# Side-chain changes in a minibinder against aspartate 1-decarboxylase

The target was bacterial aspartate 1-decarboxylase, and the binder was a 63-residue miniprotein. The structures and binding effects described here, however plausible, were computed rather than measured.

Target sequence: MGKIRLMHAKLHRVRVTEANVGYIGSITIDPQLLDRVGILPLEEVDIVNLNNGKRFSTYVFPGEAGTGEVCPNGGAALLCQPGDLLIIYAYEERDRSEVLQQGHHARVIVADENNQIKQFFHQTLIPTEEGKGVSFHSDEIILNGQPKNNPILSEN

Starting design: MARRYRFSEEQLRESARYFASLHRRHAPGDPAKQAAILRTFRYEMGLQYEEALRLYRAFLRAR

The starting design met the target with two helices and an N-terminal loop. On helix 1, Glu14 paired with target Arg36, while Tyr18, Phe19 and Leu22 covered a strand surface that included target His105, His122, Thr124, Ile126 and His137. On helix 2, Ile37 and Thr40 rested against target Ile126, and Arg39 and Thr40 hydrogen-bonded to the target backbone. The loop reached target Gly38, Leu40 and Glu92.

Each design was built on the best one so far, called the template, and compared with it.

## 1. A32T

With A32T in place, the binder was predicted to match the template. Ala32, on helix 2, only grazed target Glu129, and threonine found no lasting partner, so little seemed to depend on this position. Alanine stayed.

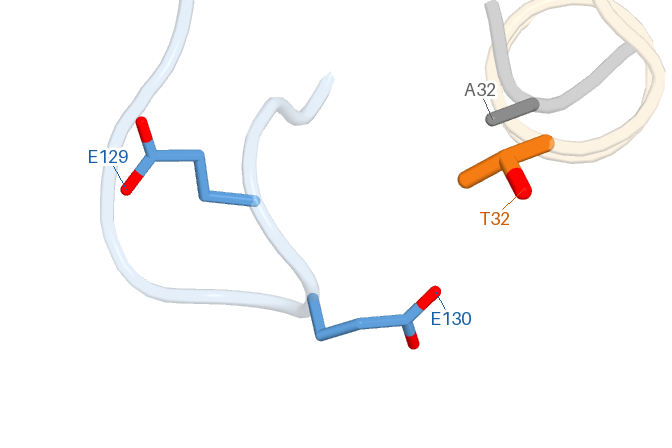
A32T near target Glu129 and Glu130, with the old side chain in gray, the new one in orange and target residues in blue. Each close-up shows one of several predicted models, with close polar atoms joined by dashes; some don't hold up in repeat predictions, and the text doesn't count them.

## 2. R3K

According to the model, R3K likely had no effect on binding. Arg3, in the loop, had hydrogen-bonded to target His8 and formed a salt bridge with Glu92. Lysine held neither, and binder Glu14 also came away from target Phe120. These contacts appeared dispensable, but the template was unchanged.

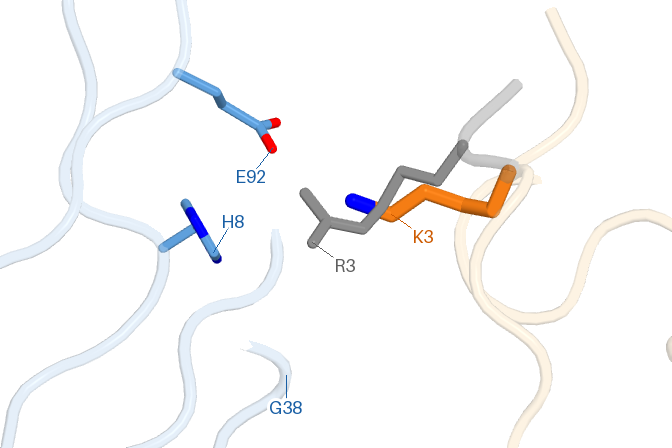
R3K with target His8, Gly38 and Glu92.

## 3. E14Q

When E14Q was made, predicted binding went down. Glu14, on helix 1, had formed a salt bridge with target Arg36 and lain against Phe120 and His122. The glutamine design could not be placed reliably and was dropped. Glutamine is similar in size but neutral, which suggested that the charge mattered in this template.

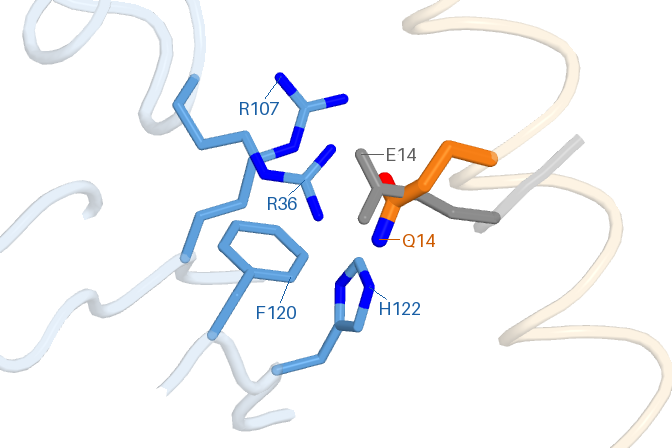
E14Q with target Arg36, Arg107, Phe120 and His122.

## 4. H26S

Relative to the template, H26S made the modelled interaction neither stronger nor weaker. His26, on helix 1, had leaned on target His137 and hydrogen-bonded to it. The shorter serine made no stable contact, so that pairing apparently contributed little. Histidine was retained.

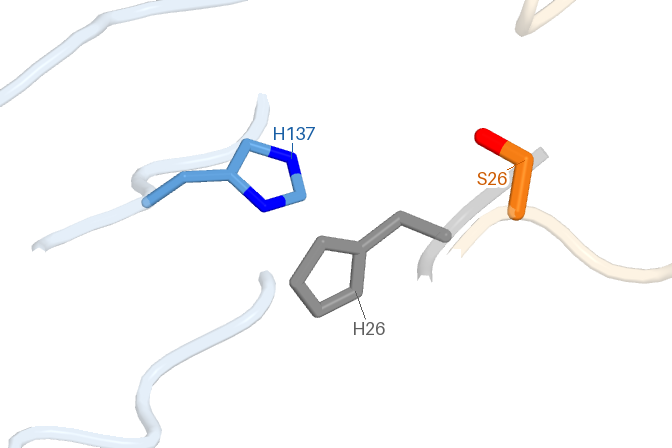
H26S beside target His137.

## 5. A36V

With A36V, the binder was predicted to underperform the template. Ala36, on helix 2, had sat against target Pro127, and the valine design had no dependable placement. A branched side chain may have been too bulky there, or less suited to the helix. The change was discarded.

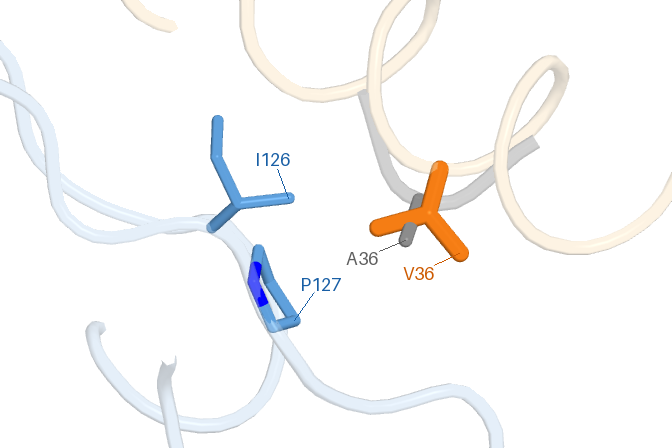
A36V with target Ile126 and Pro127.

## 6. R3Q

The model indicated that R3Q likely left binding as it was. Like lysine, glutamine gave up the loop's contacts with target His8 and Glu92. Even the positive charge therefore seemed unnecessary, although Arg3 remained in the template.

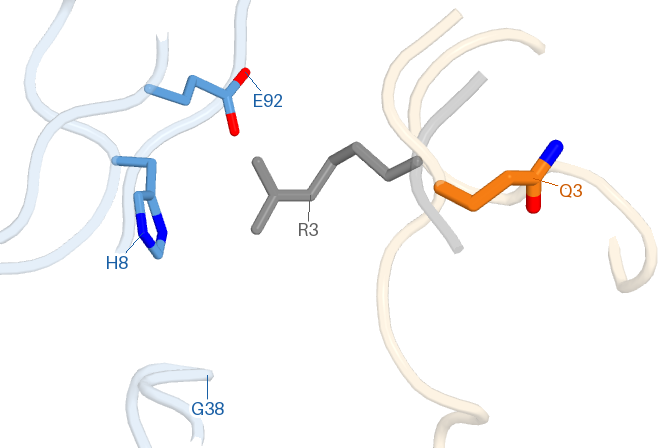
R3Q with target His8, Gly38 and Glu92.

## 7. F19E

Making F19E lowered predicted binding. Phe19, on helix 1, had covered target His105 and Thr124, and no convincing complex emerged with glutamate. Replacing the ring probably removed useful packing and put a charge where water had limited access. Phenylalanine stayed.

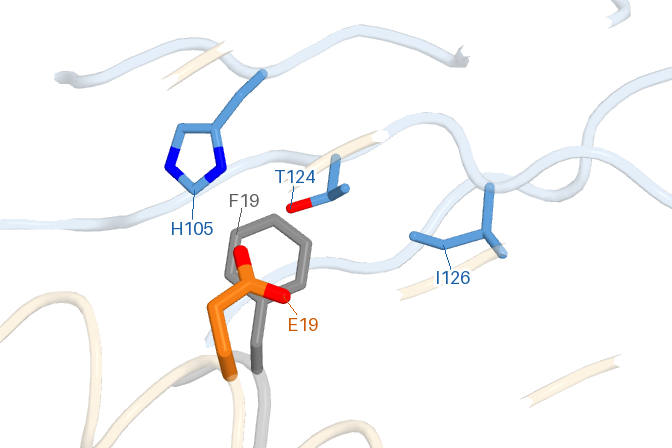
F19E with target His105, Thr124 and Ile126.

## 8. Y18W

Compared with the template, Y18W made the predicted interaction stronger. On helix 1, tryptophan preserved tyrosine's contacts with target His122 and Asp139 and its hydrogen bond to Thr124, while also reaching His137 and Ser138. Binder Leu22 gained contact with target Thr124. The larger ring seemed to cover more surface without sacrificing the polar link, and this design became the template.

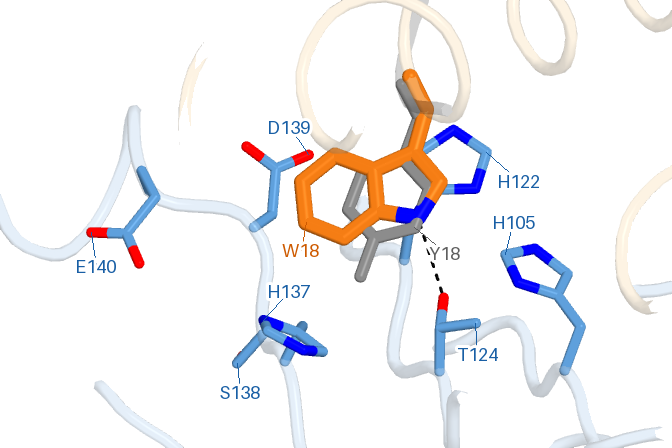
Y18W with target His122, Thr124, His137, Ser138 and Asp139.

## 9. L22D

With L22D in place, the binder was predicted to fall far short of the template. Leu22, on helix 1, had nestled among target Thr124, Ile126 and His137. The aspartate design could not be positioned with confidence, plausibly because a short, charged group suited this partly nonpolar patch poorly. Leucine was kept.

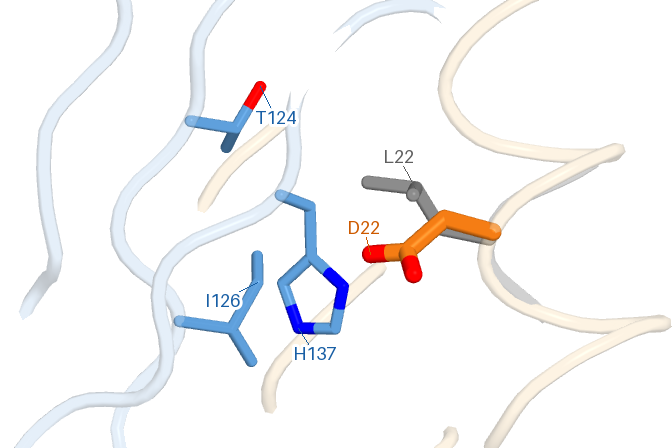
L22D laid onto the earlier design's pose, with target Thr124, Ile126 and His137.

## 10. W18F

By the model's account, W18F likely diminished binding sharply. No reliable bound arrangement was found. Phenylalanine lacks both tryptophan's reach and a group able to hydrogen-bond to target Thr124, as tyrosine and tryptophan had done. Either loss could have contributed, and Trp18 stayed.

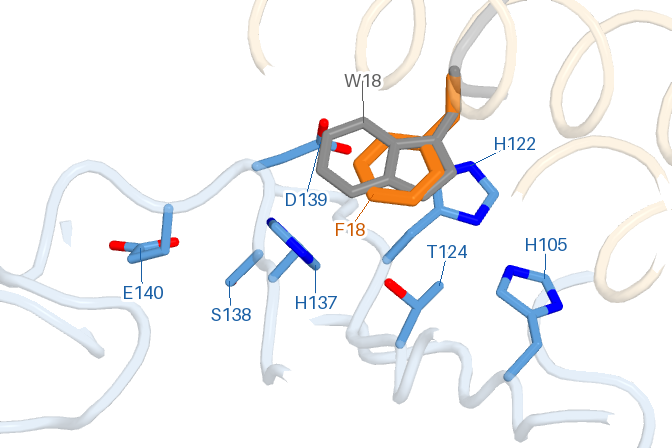
W18F with target His122, Thr124, His137, Ser138 and Asp139.

## 11. Q11E

When Q11E was introduced, predicted binding stayed put. Gln11, on helix 1, had hydrogen-bonded to the backbone of target Asp35, whereas glutamate only brushed Asp35 and Arg36. That bond appeared to be worth little. The change was not carried forward.

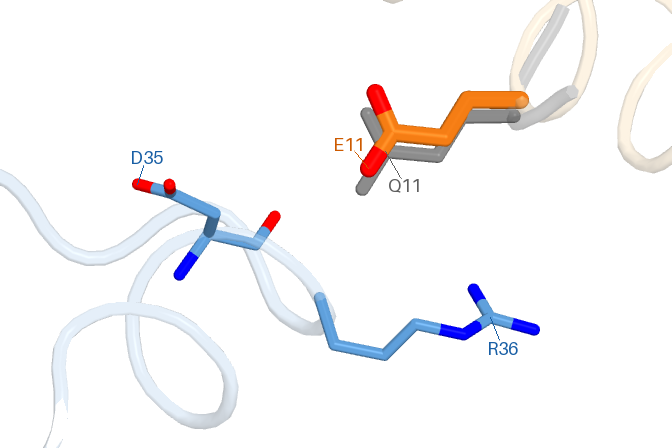
Q11E with target Asp35 and Arg36.

## 12. I37Y

Relative to the template, I37Y weakened the modelled interaction. Both side chains reached from helix 2 to target Ile126, so the contacts did not explain the decline. Isoleucine was retained.

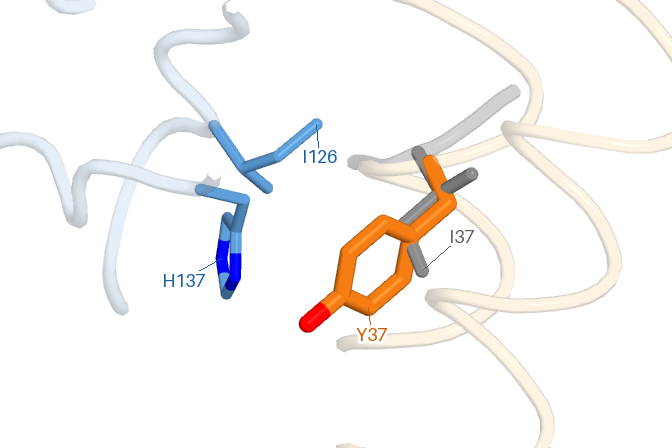
I37Y with target Ile126 and His137.

## 13. H26N

Carrying H26N, the binder appeared to equal the template in predicted binding. Asparagine still touched target His137 but lost the hydrogen bond. Together with the serine result, this suggested a tolerant position on helix 1. The template kept His26.

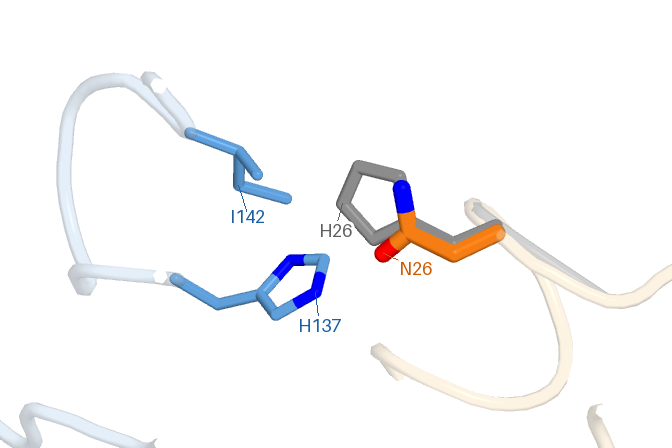
H26N with target His137 and Ile142.

## 14. E44A

The model suggested that E44A likely enhanced binding. In the template, Glu44 on helix 2 lay against target His105 and formed a salt bridge with Arg107. Alanine kept the His105 contact and hydrogen-bonded to Arg107 through its own backbone.

Binder Tyr43 gained a hydrogen bond to target Glu92 and contact with His104, and binder Gln11 met target Arg36, although binder Ser15 lost its bond to target Arg107. The smaller residue may have let its neighbours settle more favorably. This design became the template.

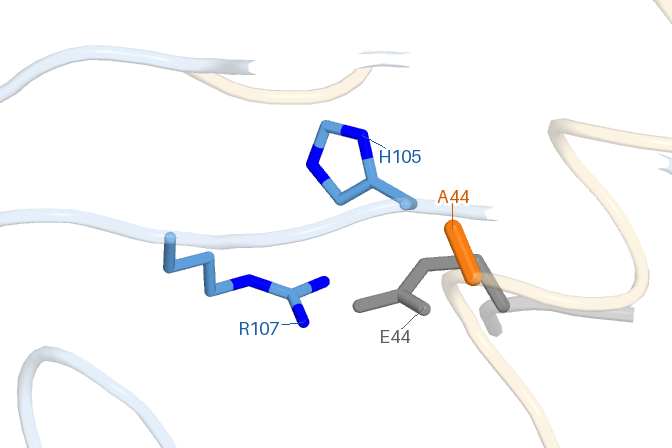
E44A with target His105 and Arg107.

## 15. R39M

Making R39M sent predicted binding down steeply. Arg39, on helix 2, had hydrogen-bonded to the backbone of target Gln101. Methionine only skimmed target Gln102, and binder Gln11 lost contact with target Arg36. Methionine's side chain cannot donate a hydrogen bond, which probably accounted for part of the drop. Arginine stayed.

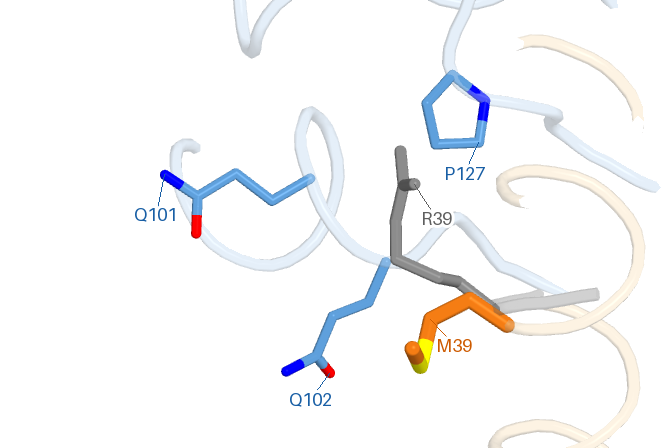
R39M with target Gln101, Gln102 and Pro127.

## 16. T40D

Against the template, T40D made the computed interaction far weaker. Thr40, on helix 2, had hydrogen-bonded to the backbone of target Gln102 and fitted against Gly103, His104 and Ile126. The aspartate design gave no trustworthy placement and was dropped. A carboxylate likely could replace neither threonine's hydroxyl donor nor its nonpolar methyl group.

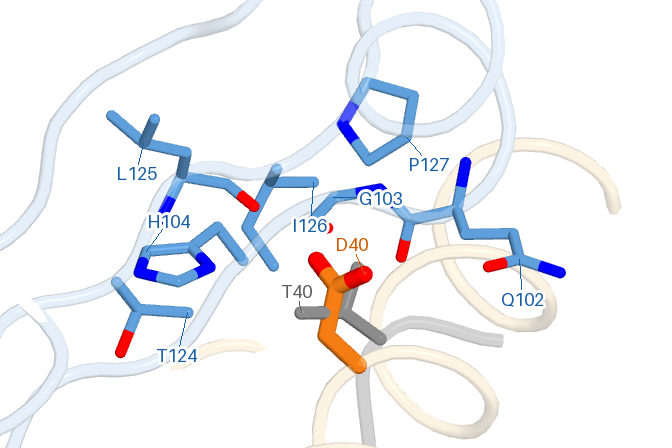
T40D laid onto the earlier design's pose, with target Gln102, Gly103, His104 and Ile126.

## 17. Q11A

With Q11A in place, the binder was predicted to outbind the template. Alanine stayed against target Arg36 but gave up the hydrogen bond to the Asp35 backbone, which now bonded to the backbone of binder Ser8. In the binder's loop, Phe7 gained target Val37, and Tyr5 exchanged target Leu40 for Pro62. Binder Glu14 lost its salt bridge with target Arg36.

Since glutamate at position 11 had brought no gain, alanine's small size may have been what helped, by letting the loop reseat. This design became the template.

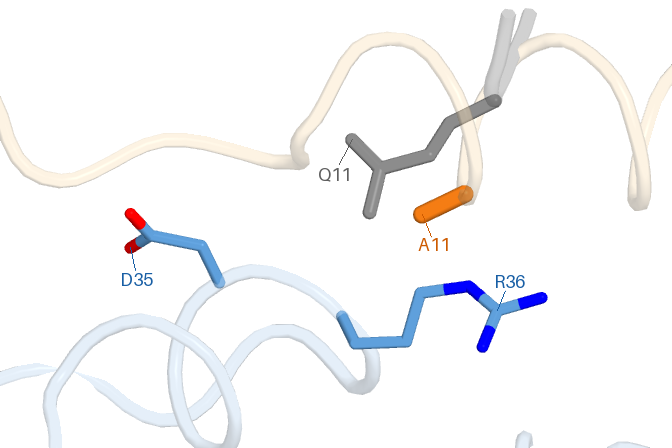
Q11A with target Asp35 and Arg36.

## 18. Y5F

According to the model, Y5F likely reduced binding. Both rings lay against target Pro31, Pro41 and Pro62, while binder Ala44 lost its backbone hydrogen bond to target Arg107. The loop's local contacts did not reveal why the hydroxyl mattered. Tyrosine was kept.

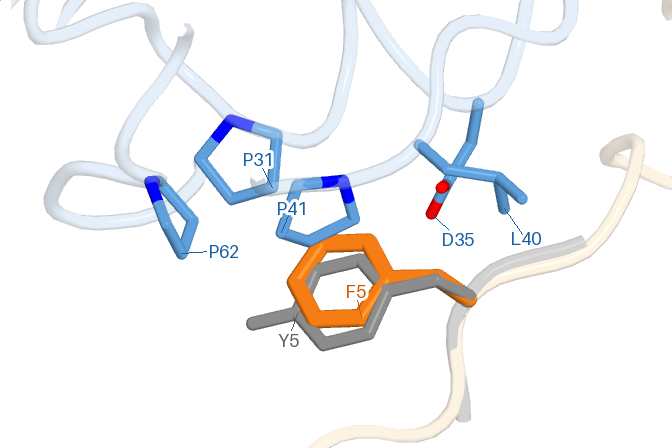
Y5F with target Pro31, Pro41 and Pro62.

## The final design

The best design combined Q11A+Y18W+E44A and was predicted to bind far better than the starting design, with a confidently modelled interface.

Final sequence: MARRYRFSEEALRESARWFASLHRRHAPGDPAKQAAILRTFRYAMGLQYEEALRLYRAFLRAR

In this complex, binder Glu10 formed a salt bridge with target Arg36, binder Arg3 paired with target Asp35, and binder Ser15 again hydrogen-bonded to target Arg107.

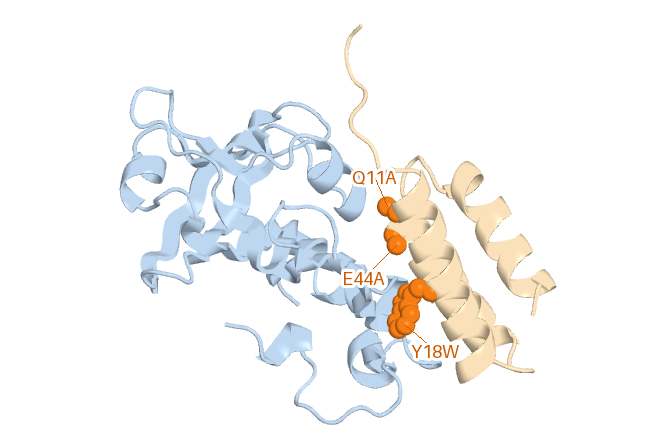
The whole final complex, with the target in pale blue, the binder in pale orange and side chains that differ from the start as orange spheres.

## What this target wants from a binder

The predictions favored aromatic and nonpolar coverage of the target's strands around His105, His122, Thr124, Ile126 and His137. On the binder, that meant a large ring able to hydrogen-bond at position 18, with tryptophan the best tried, alongside Phe19, Leu22 and Ile37. They also favored hydrogen-bond donors, binder Arg39 and Thr40, facing the target backbone at Gln101 and Gln102.

Alanine was preferred at binder positions 11, 36 and 44, even where a longer residue offered a hydrogen bond or salt bridge. Tyrosine was favored at position 5 and glutamate at 14, although the latter's original salt bridge did not survive in the best design. Positions 3, 26 and 32 tolerated the replacements tried.

The predictions argued most strongly against aspartate at binder positions 22 and 40, phenylalanine at 18 and methionine at 39. They also disfavored glutamate at 19, glutamine at 14, phenylalanine at 5, and the bulkier residues tried at 36 and 37.